# Designing a minibinder against tRNA-specific adenosine deaminase

The target is a bacterial tRNA-specific adenosine deaminase, an enzyme that converts adenosine to inosine in tRNA.

Target sequence: MTMNHEYFMRAAIQEALKAYDEGEVPVGAVIVKEGIIIGRGYNRMEHLPDATAHAEIIAISAASSRLESWRLDECTIYVTLEPCLMCMGALMQARISSIIYGASDPRAGAVDSHYYAQEIERTYGYYPSVTPEISAHECANLLTTFFEEKRKKEKS

Starting binder, 84 residues: MSELEKLVRRLAALDGLTVEELIEKALEFAADYDGDDIFDKPAGEPPSAVEQLVDIFFYMAKSPEEARRKLREELRKVLEALRR

Computed backbone of the complex, before any changes:
Amino acid sequence: MTMNHEYFMRAAIQEALKAYDEGEVPVGAVIVKEGIIIGRGYNRMEHLPDATAHAEIIAISAASSRLESWRLDECTIYVTLEPCLMCMGALMQARISSIIYGASDPRAGAVDSHYYAQEIERTYGYYPSVTPEISAHECANLLTTFFEEKRKKEKS
Amino acid sequence: MSELEKLVRRLAALDGLTVEELIEKALEFAADYDGDDIFDKPAGEPPSAVEQLVDIFFYMAKSPEEARRKLREELRKVLEALRR
Repeated sequence: MTMNHEYFMRAAIQEALKAYDEGEVPVGAVIVKEGIIIGRGYNRMEHLPDATAHAEIIAISAASSRLESWRLDECTIYVTLEPCLMCMGALMQARISSIIYGASDPRAGAVDSHYYAQEIERTYGYYPSVTPEISAHECANLLTTFFEEKRKKEKS
Repeated sequence: MSELEKLVRRLAALDGLTVEELIEKALEFAADYDGDDIFDKPAGEPPSAVEQLVDIFFYMAKSPEEARRKLREELRKVLEALRR
């Protein structure tokens, strides 16, 4: 039984909603191996606090703990926003096989918005498969809603 | 081996359950589950093997009643395959 990408992105969106509820930028991620979710994370930069506490980093740590391994080969990450350069580096270090993301990030996205693929592949000796824009509209709307609400509160 | 049987075996191993234990717990959990999100837990930990197995059927079905029916039908086939 093989679930589609939208099924797993739904789970990443639920993680993003947790970030939203904490007043954090609503980004969520899940890591899947052989059709099973083995790690989850959502953005917690302000609450920890920790500048590196992005959804992807938390999901990587959780999946590694579950597998008792730093290697996440044969794993897929689903993340609601295109990974930044820090998280792309972490995913490469973990040997992730596939990246599925929701909304593009023209400012900081390191996968398709700013082209680093050749340099990254040369550095790490491989490059993961990438599928953009899964549930992109829903993922983008969550971010738009968050920043609109933040602006209203700052004006009050 | 069917794709479902492979998935059930992997899920059972994830939580240290036998296949029979996973199926029994999934049937119990599904009785009250209505397709709501199972990810209402602290960050980091995945949903349980039971929760993931049941949620797949509820996601695919047109109603909770169909999900429970399909879940019973398909997991019964898995149990029968184990006996052989």

The site on the target includes the N-terminal M1 and M3, a helix bearing Y7 and R10, a strand stretch from I36 to Y42, and R66 on another helix. The binder meets it with helix 1, helix 3 and a long loop. All structures and effects described here come from a prediction model and may not reflect real binding.

Trial 1. The Y59F variant is predicted to bind less avidly than the starting design. On binder helix 3, either ring rests against target M3, Y7 and R10. The contacts don't explain the drop, though tyrosine's hydroxyl may suit the polar surroundings of that arginine.

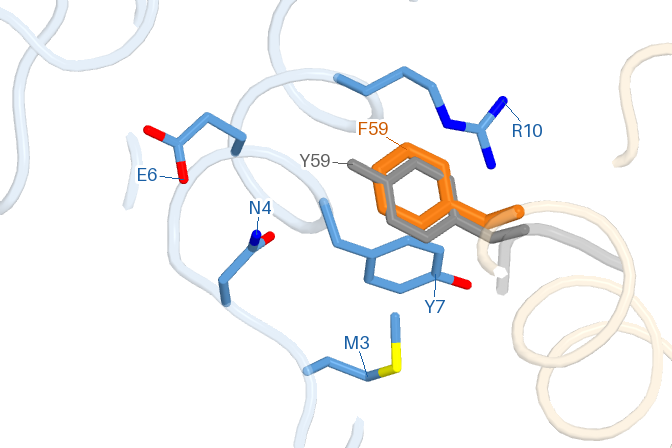
Binder edit Y59F near target M3, Y7 and R10, with the old side chain gray, the new one orange and target residues blue. In every panel, a dashed line is a polar contact in that particular model; the discussion ignores those that don't recur across predictions.

Trial 2. Against the best design so far, L11M ties on predicted binding. Methionine keeps this helix 1 position in contact with target I36, suggesting that either hydrophobic side chain can cover the isoleucine. The binder keeps leucine.

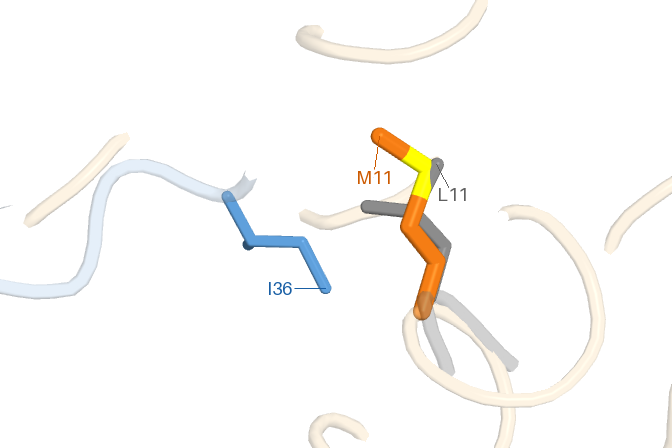
Binder edit L11M beside target I36.

Trial 3. The predicted effect of L14E on binding is a large reduction. The helix 1 leucine lies against target R66 and hydrogen-bonds to it through the backbone. Glutamate might seem a natural partner for arginine, but it yields no reliable bound structure. A charge may be unwelcome so near target I36 and I38.

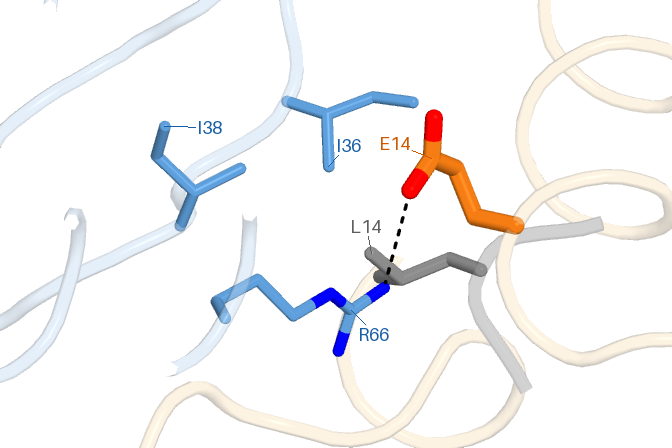
Binder edit L14E with target I36, I38 and R66.

Trial 4. With M60L, modelled binding holds. Leucine on helix 3 touches target M1 and M3 just as methionine does, apparently an even exchange of greasy side chains. Methionine stays.

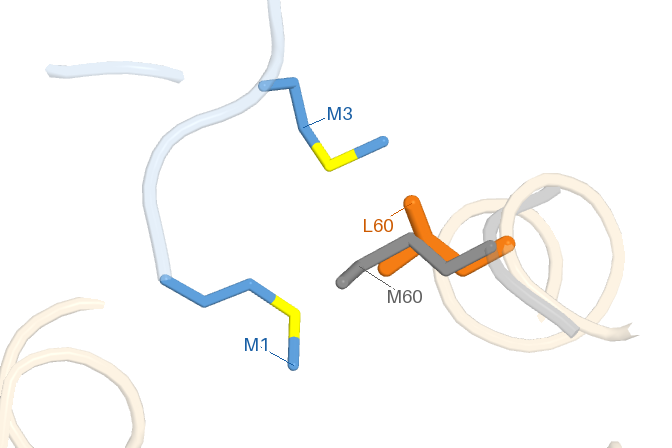
Binder edit M60L beside target M1 and M3.

Trial 5. The Q52I variant is expected to bind far less avidly than the best design so far. This helix 3 glutamine sits against target I37 and hydrogen-bonds to its backbone. Isoleucine's side chain cannot supply that bond, which may be why the model finds no convincing placement for the binder.

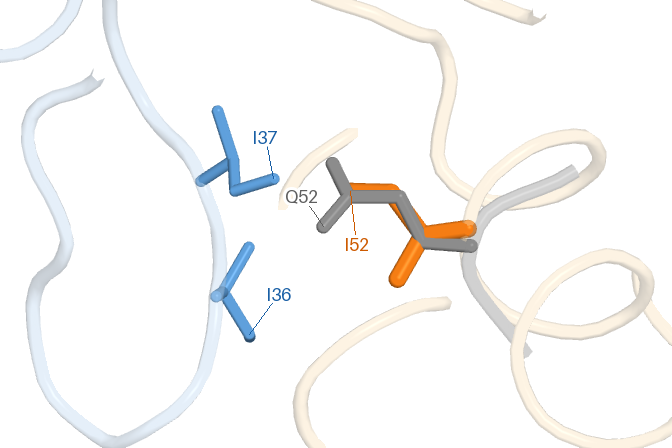
Binder edit Q52I near target I36 and I37.

Trial 6. A43P is predicted to tie with the best design so far on binding. Alanine and proline both touch target Y42 from the binder's loop, and the stiffer proline adds no new partner. The edit is not kept.

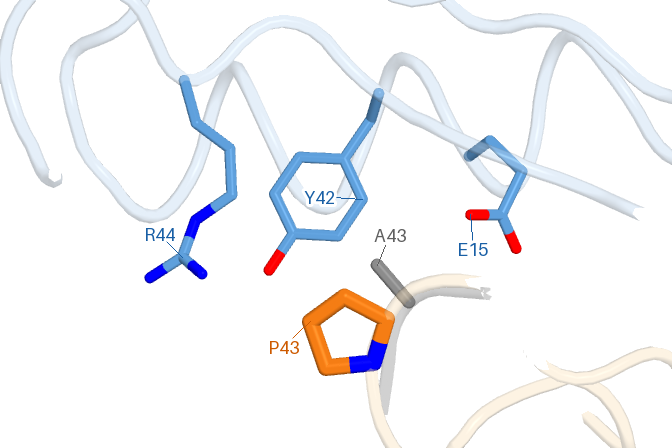
Binder edit A43P with target E15, Y42 and R44.

Trial 7. For Q52F, the computed effect on binding is a steep reduction. Phenylalanine also gives up glutamine's hydrogen bond to the target I37 backbone, and the complex is again too uncertain to read. Hydrophobic bulk seems a poor substitute for that polar link.

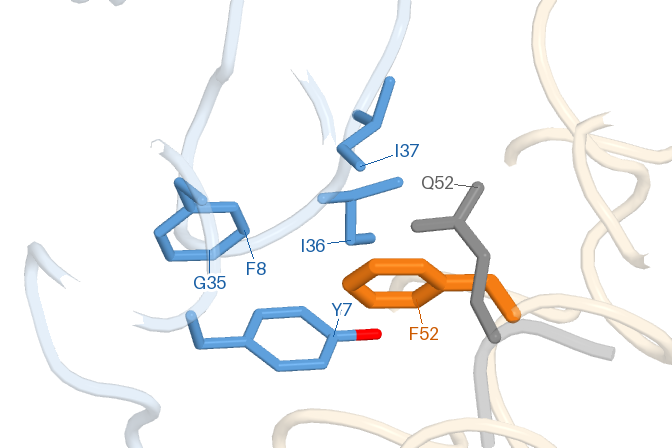
Binder edit Q52F near target Y7, I36 and I37.

Trial 8. With L14Q, predicted binding worsens sharply. Glutamine keeps leucine's contact and backbone hydrogen bond with target R66, while binder F39 loses touch with target I37. Since a neutral amide suffers as glutamate does, the trouble is probably polarity beside the target's isoleucines, beyond charge alone.

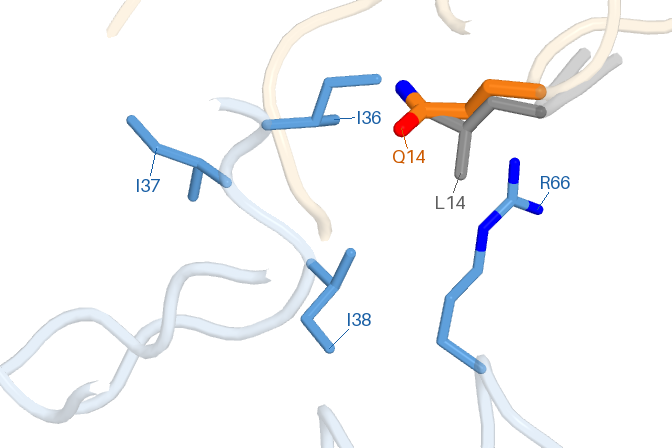
Binder edit L14Q with target I36, I37, I38 and R66.

Trial 9. The L14F variant is predicted to bind more avidly than the best design so far. Phenylalanine preserves leucine's interactions with target R66 and also reaches target I36 and I38. The larger ring plausibly covers a hydrophobic patch that leucine leaves partly open. L14F is carried forward.

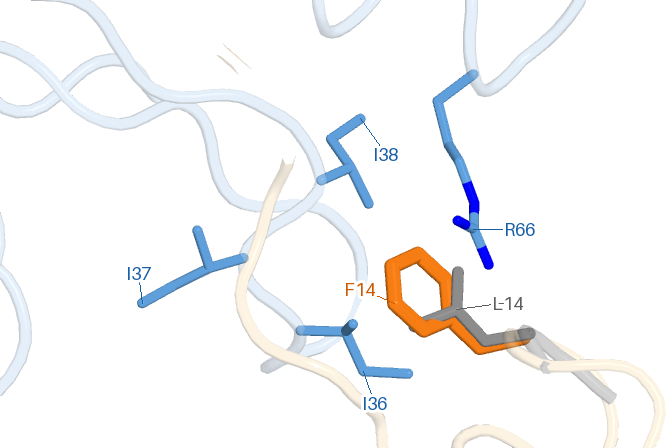
Binder edit L14F with target I36, I37, I38 and R66.

Trial 10. Against the best design so far, now carrying F14, I56L loses on modelled binding. Both isomers contact target M1, M3 and Y7 from helix 3. However, binder Y59 and M60 lose target M3 while binder L7 picks it up, so the changed branching may unsettle nearby packing.

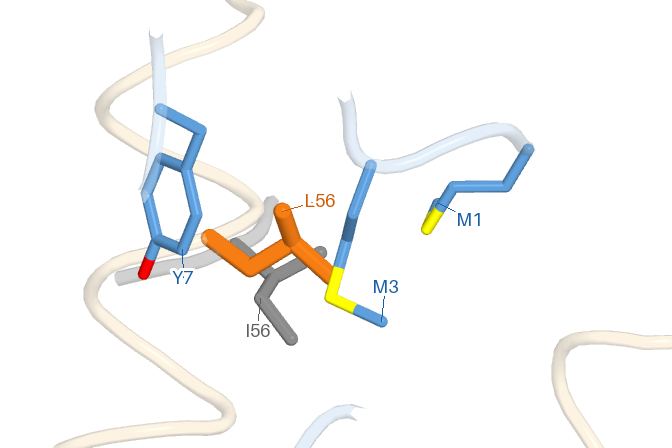
Binder edit I56L beside target M1, M3 and Y7.

Trial 11. The expected effect of Y59W on binding is a reduction. Tryptophan retains tyrosine's contacts with target Y7 and R10 but loses target M3. Despite offering more surface, the double ring appears to fit this spot less well.

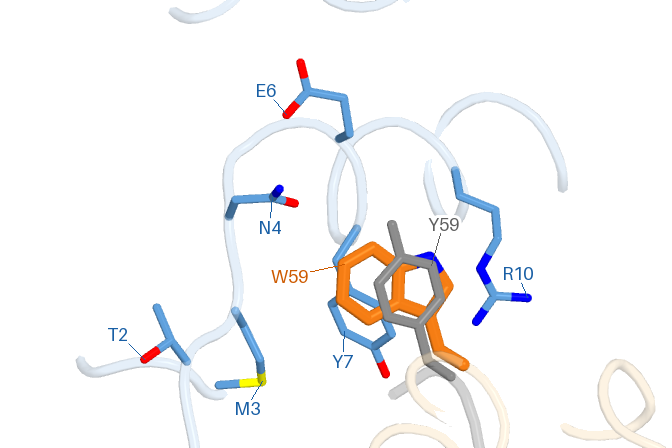
Binder edit Y59W near target M3, Y7 and R10.

Trial 12. With A43V, modelled binding improves. In the best design so far, this loop alanine has no consistent target contact, whereas valine nestles against target Y42 and R44. Its branched side chain probably provides reach that alanine and proline lack, outweighing the loss of binder F39's contacts with target A11 and Q14 and binder K41's hydrogen bond to target K18. A43V is carried forward.

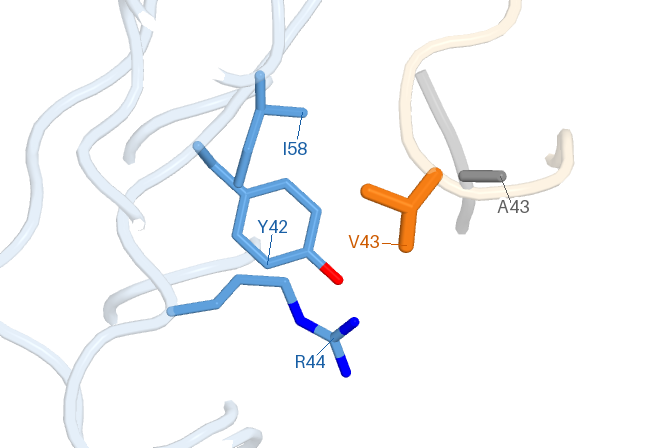
Binder edit A43V with target Y42, R44 and I58.

Trial 13. The I56L variant, now built with both F14 and V43, is predicted to bind far less avidly than the best design so far. Leucine keeps target M3 and Y7 but gives up M1, and binder Y59 again loses target M3. That repeated disturbance suggests leucine's shape sits poorly among its neighbors.

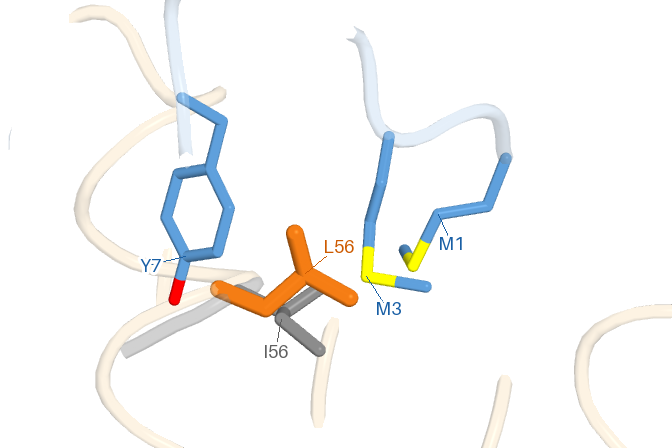
Binder edit I56L, in the V43 design, beside target M1, M3 and Y7.

Trial 14. Against the best design so far, D55F is expected to lose heavily on binding. The helix 3 aspartate hydrogen-bonds to target Y7 and forms a salt bridge with target R10. Phenylalanine does neither and only grazes the tyrosine, so the missing polar pairing is the probable cause.

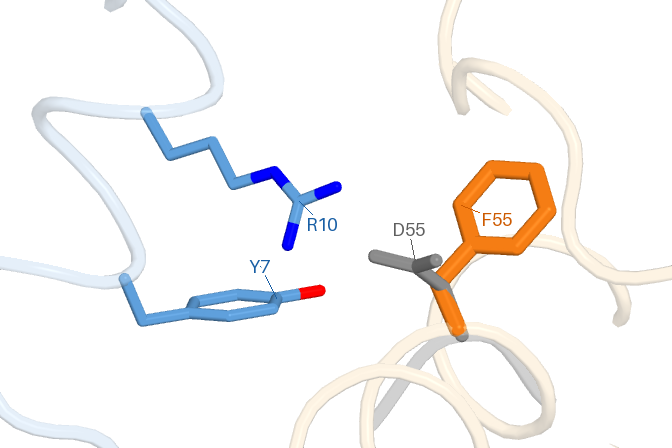
Binder edit D55F beside target Y7 and R10.

Trial 15. The computed effect of D34P on binding is a reduction. Neither residue at this loop position makes lasting contact with the target, so the interface offers no direct explanation. Proline may restrict the shape of the binder's loop.

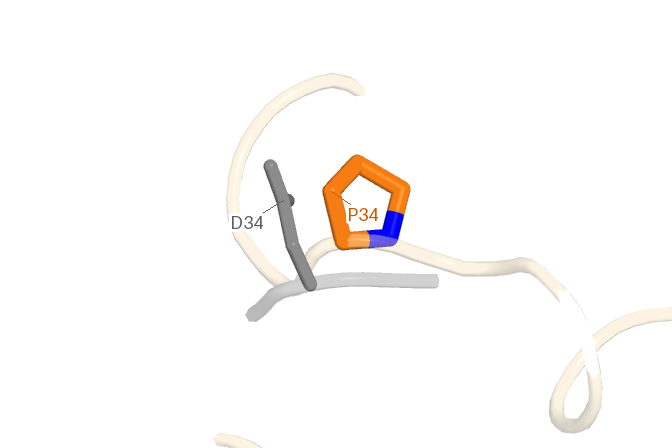
Binder edit D34P, with no target residue close enough to be drawn.

Trial 16. With L11S, predicted binding worsens greatly. Small, polar serine hardly reaches target I36, which leucine and methionine both cover. The salt bridge from binder D15 to target R66 and the backbone bond from binder G44 to target R40 also disappear, suggesting that this packing supports the wider interface.

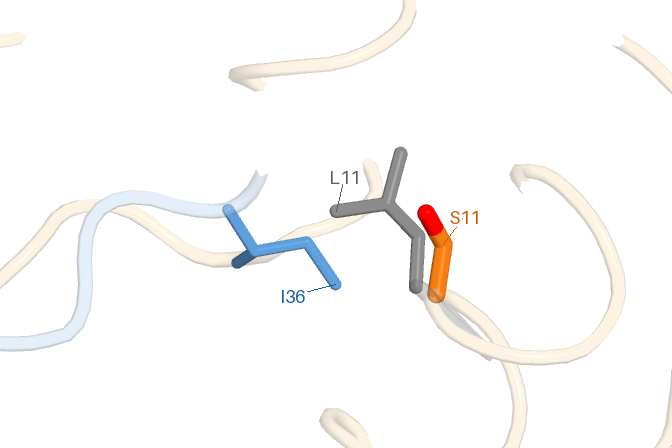
Binder edit L11S beside target I36.

Trial 17. The Y59I variant is expected to bind much less avidly than the best design so far. Isoleucine still meets target Y7 and R10, but both it and binder M60 lose target M3. Alongside phenylalanine and tryptophan, this suggests that tyrosine's ring size and hydroxyl both matter.

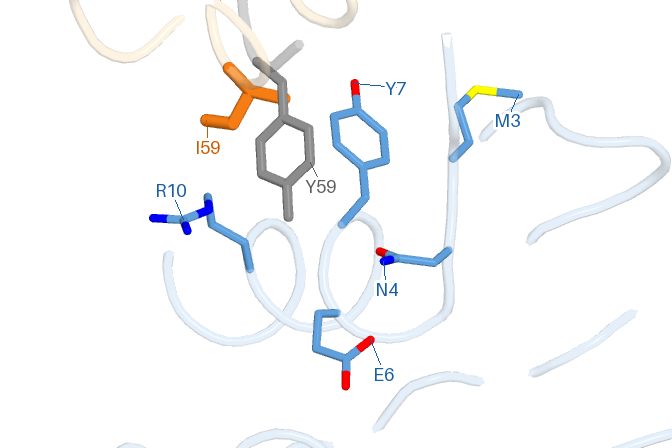
Binder edit Y59I near target M3, Y7 and R10.

Trial 18. Against the best design so far, I56Q wins on predicted binding. Glutamine gives up isoleucine's contact with target M1, keeps M3 and Y7, and adds a hydrogen bond to the target G35 backbone. Binder D55 also settles against target Y7. The new hydrogen bond, which neither isoleucine nor leucine can offer, plausibly explains the gain. I56Q is kept.

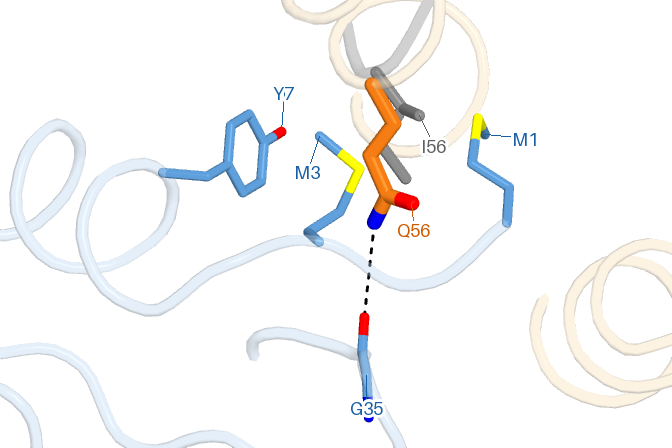
Binder edit I56Q with target M1, M3, Y7 and G35.

The best design overall combines L14F, A43V and I56Q. It is predicted to bind far better than the starting design, and its interface is modelled with confidence.

Final binder: MSELEKLVRRLAAFDGLTVEELIEKALEFAADYDGDDIFDKPVGEPPSAVEQLVDQFFYMAKSPEEARRKLREELRKVLEALRR

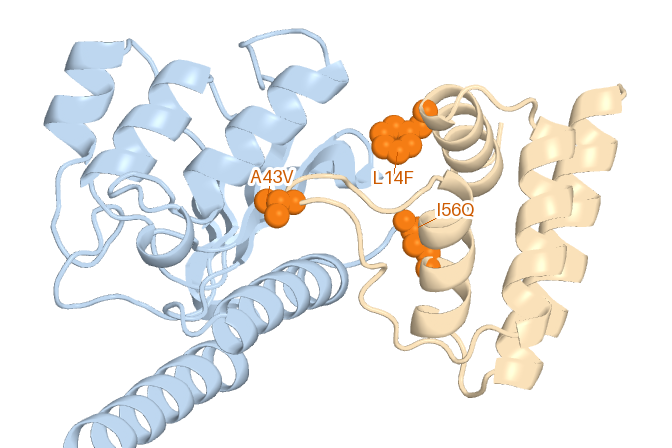
The final complex, with the target pale blue, the binder pale orange and side chains that differ from the start as orange spheres.

So what does this target want? The predictions favor hydrophobic cover for its strand isoleucines: leucine or methionine at binder position 11 against target I36, and phenylalanine at 14 against target I36, I38 and R66. In the binder's loop, they favor valine at 43 against target Y42 and R44, next to backbone hydrogen bonds from binder G44 and E45 to target R40.

On helix 3, the predictions favor well-placed polar groups: glutamines at 52 and 56 for the backbone of target I37 and G35, aspartate at 55 for target Y7 and R10, and tyrosine at 59 against target M3, Y7 and R10. Position 60 accepts methionine or leucine. They disfavor polar side chains at binder positions 11 and 14, hydrophobic replacements at 52 and 55, leucine at 56, proline at 34, and each substitute tried for tyrosine at 59.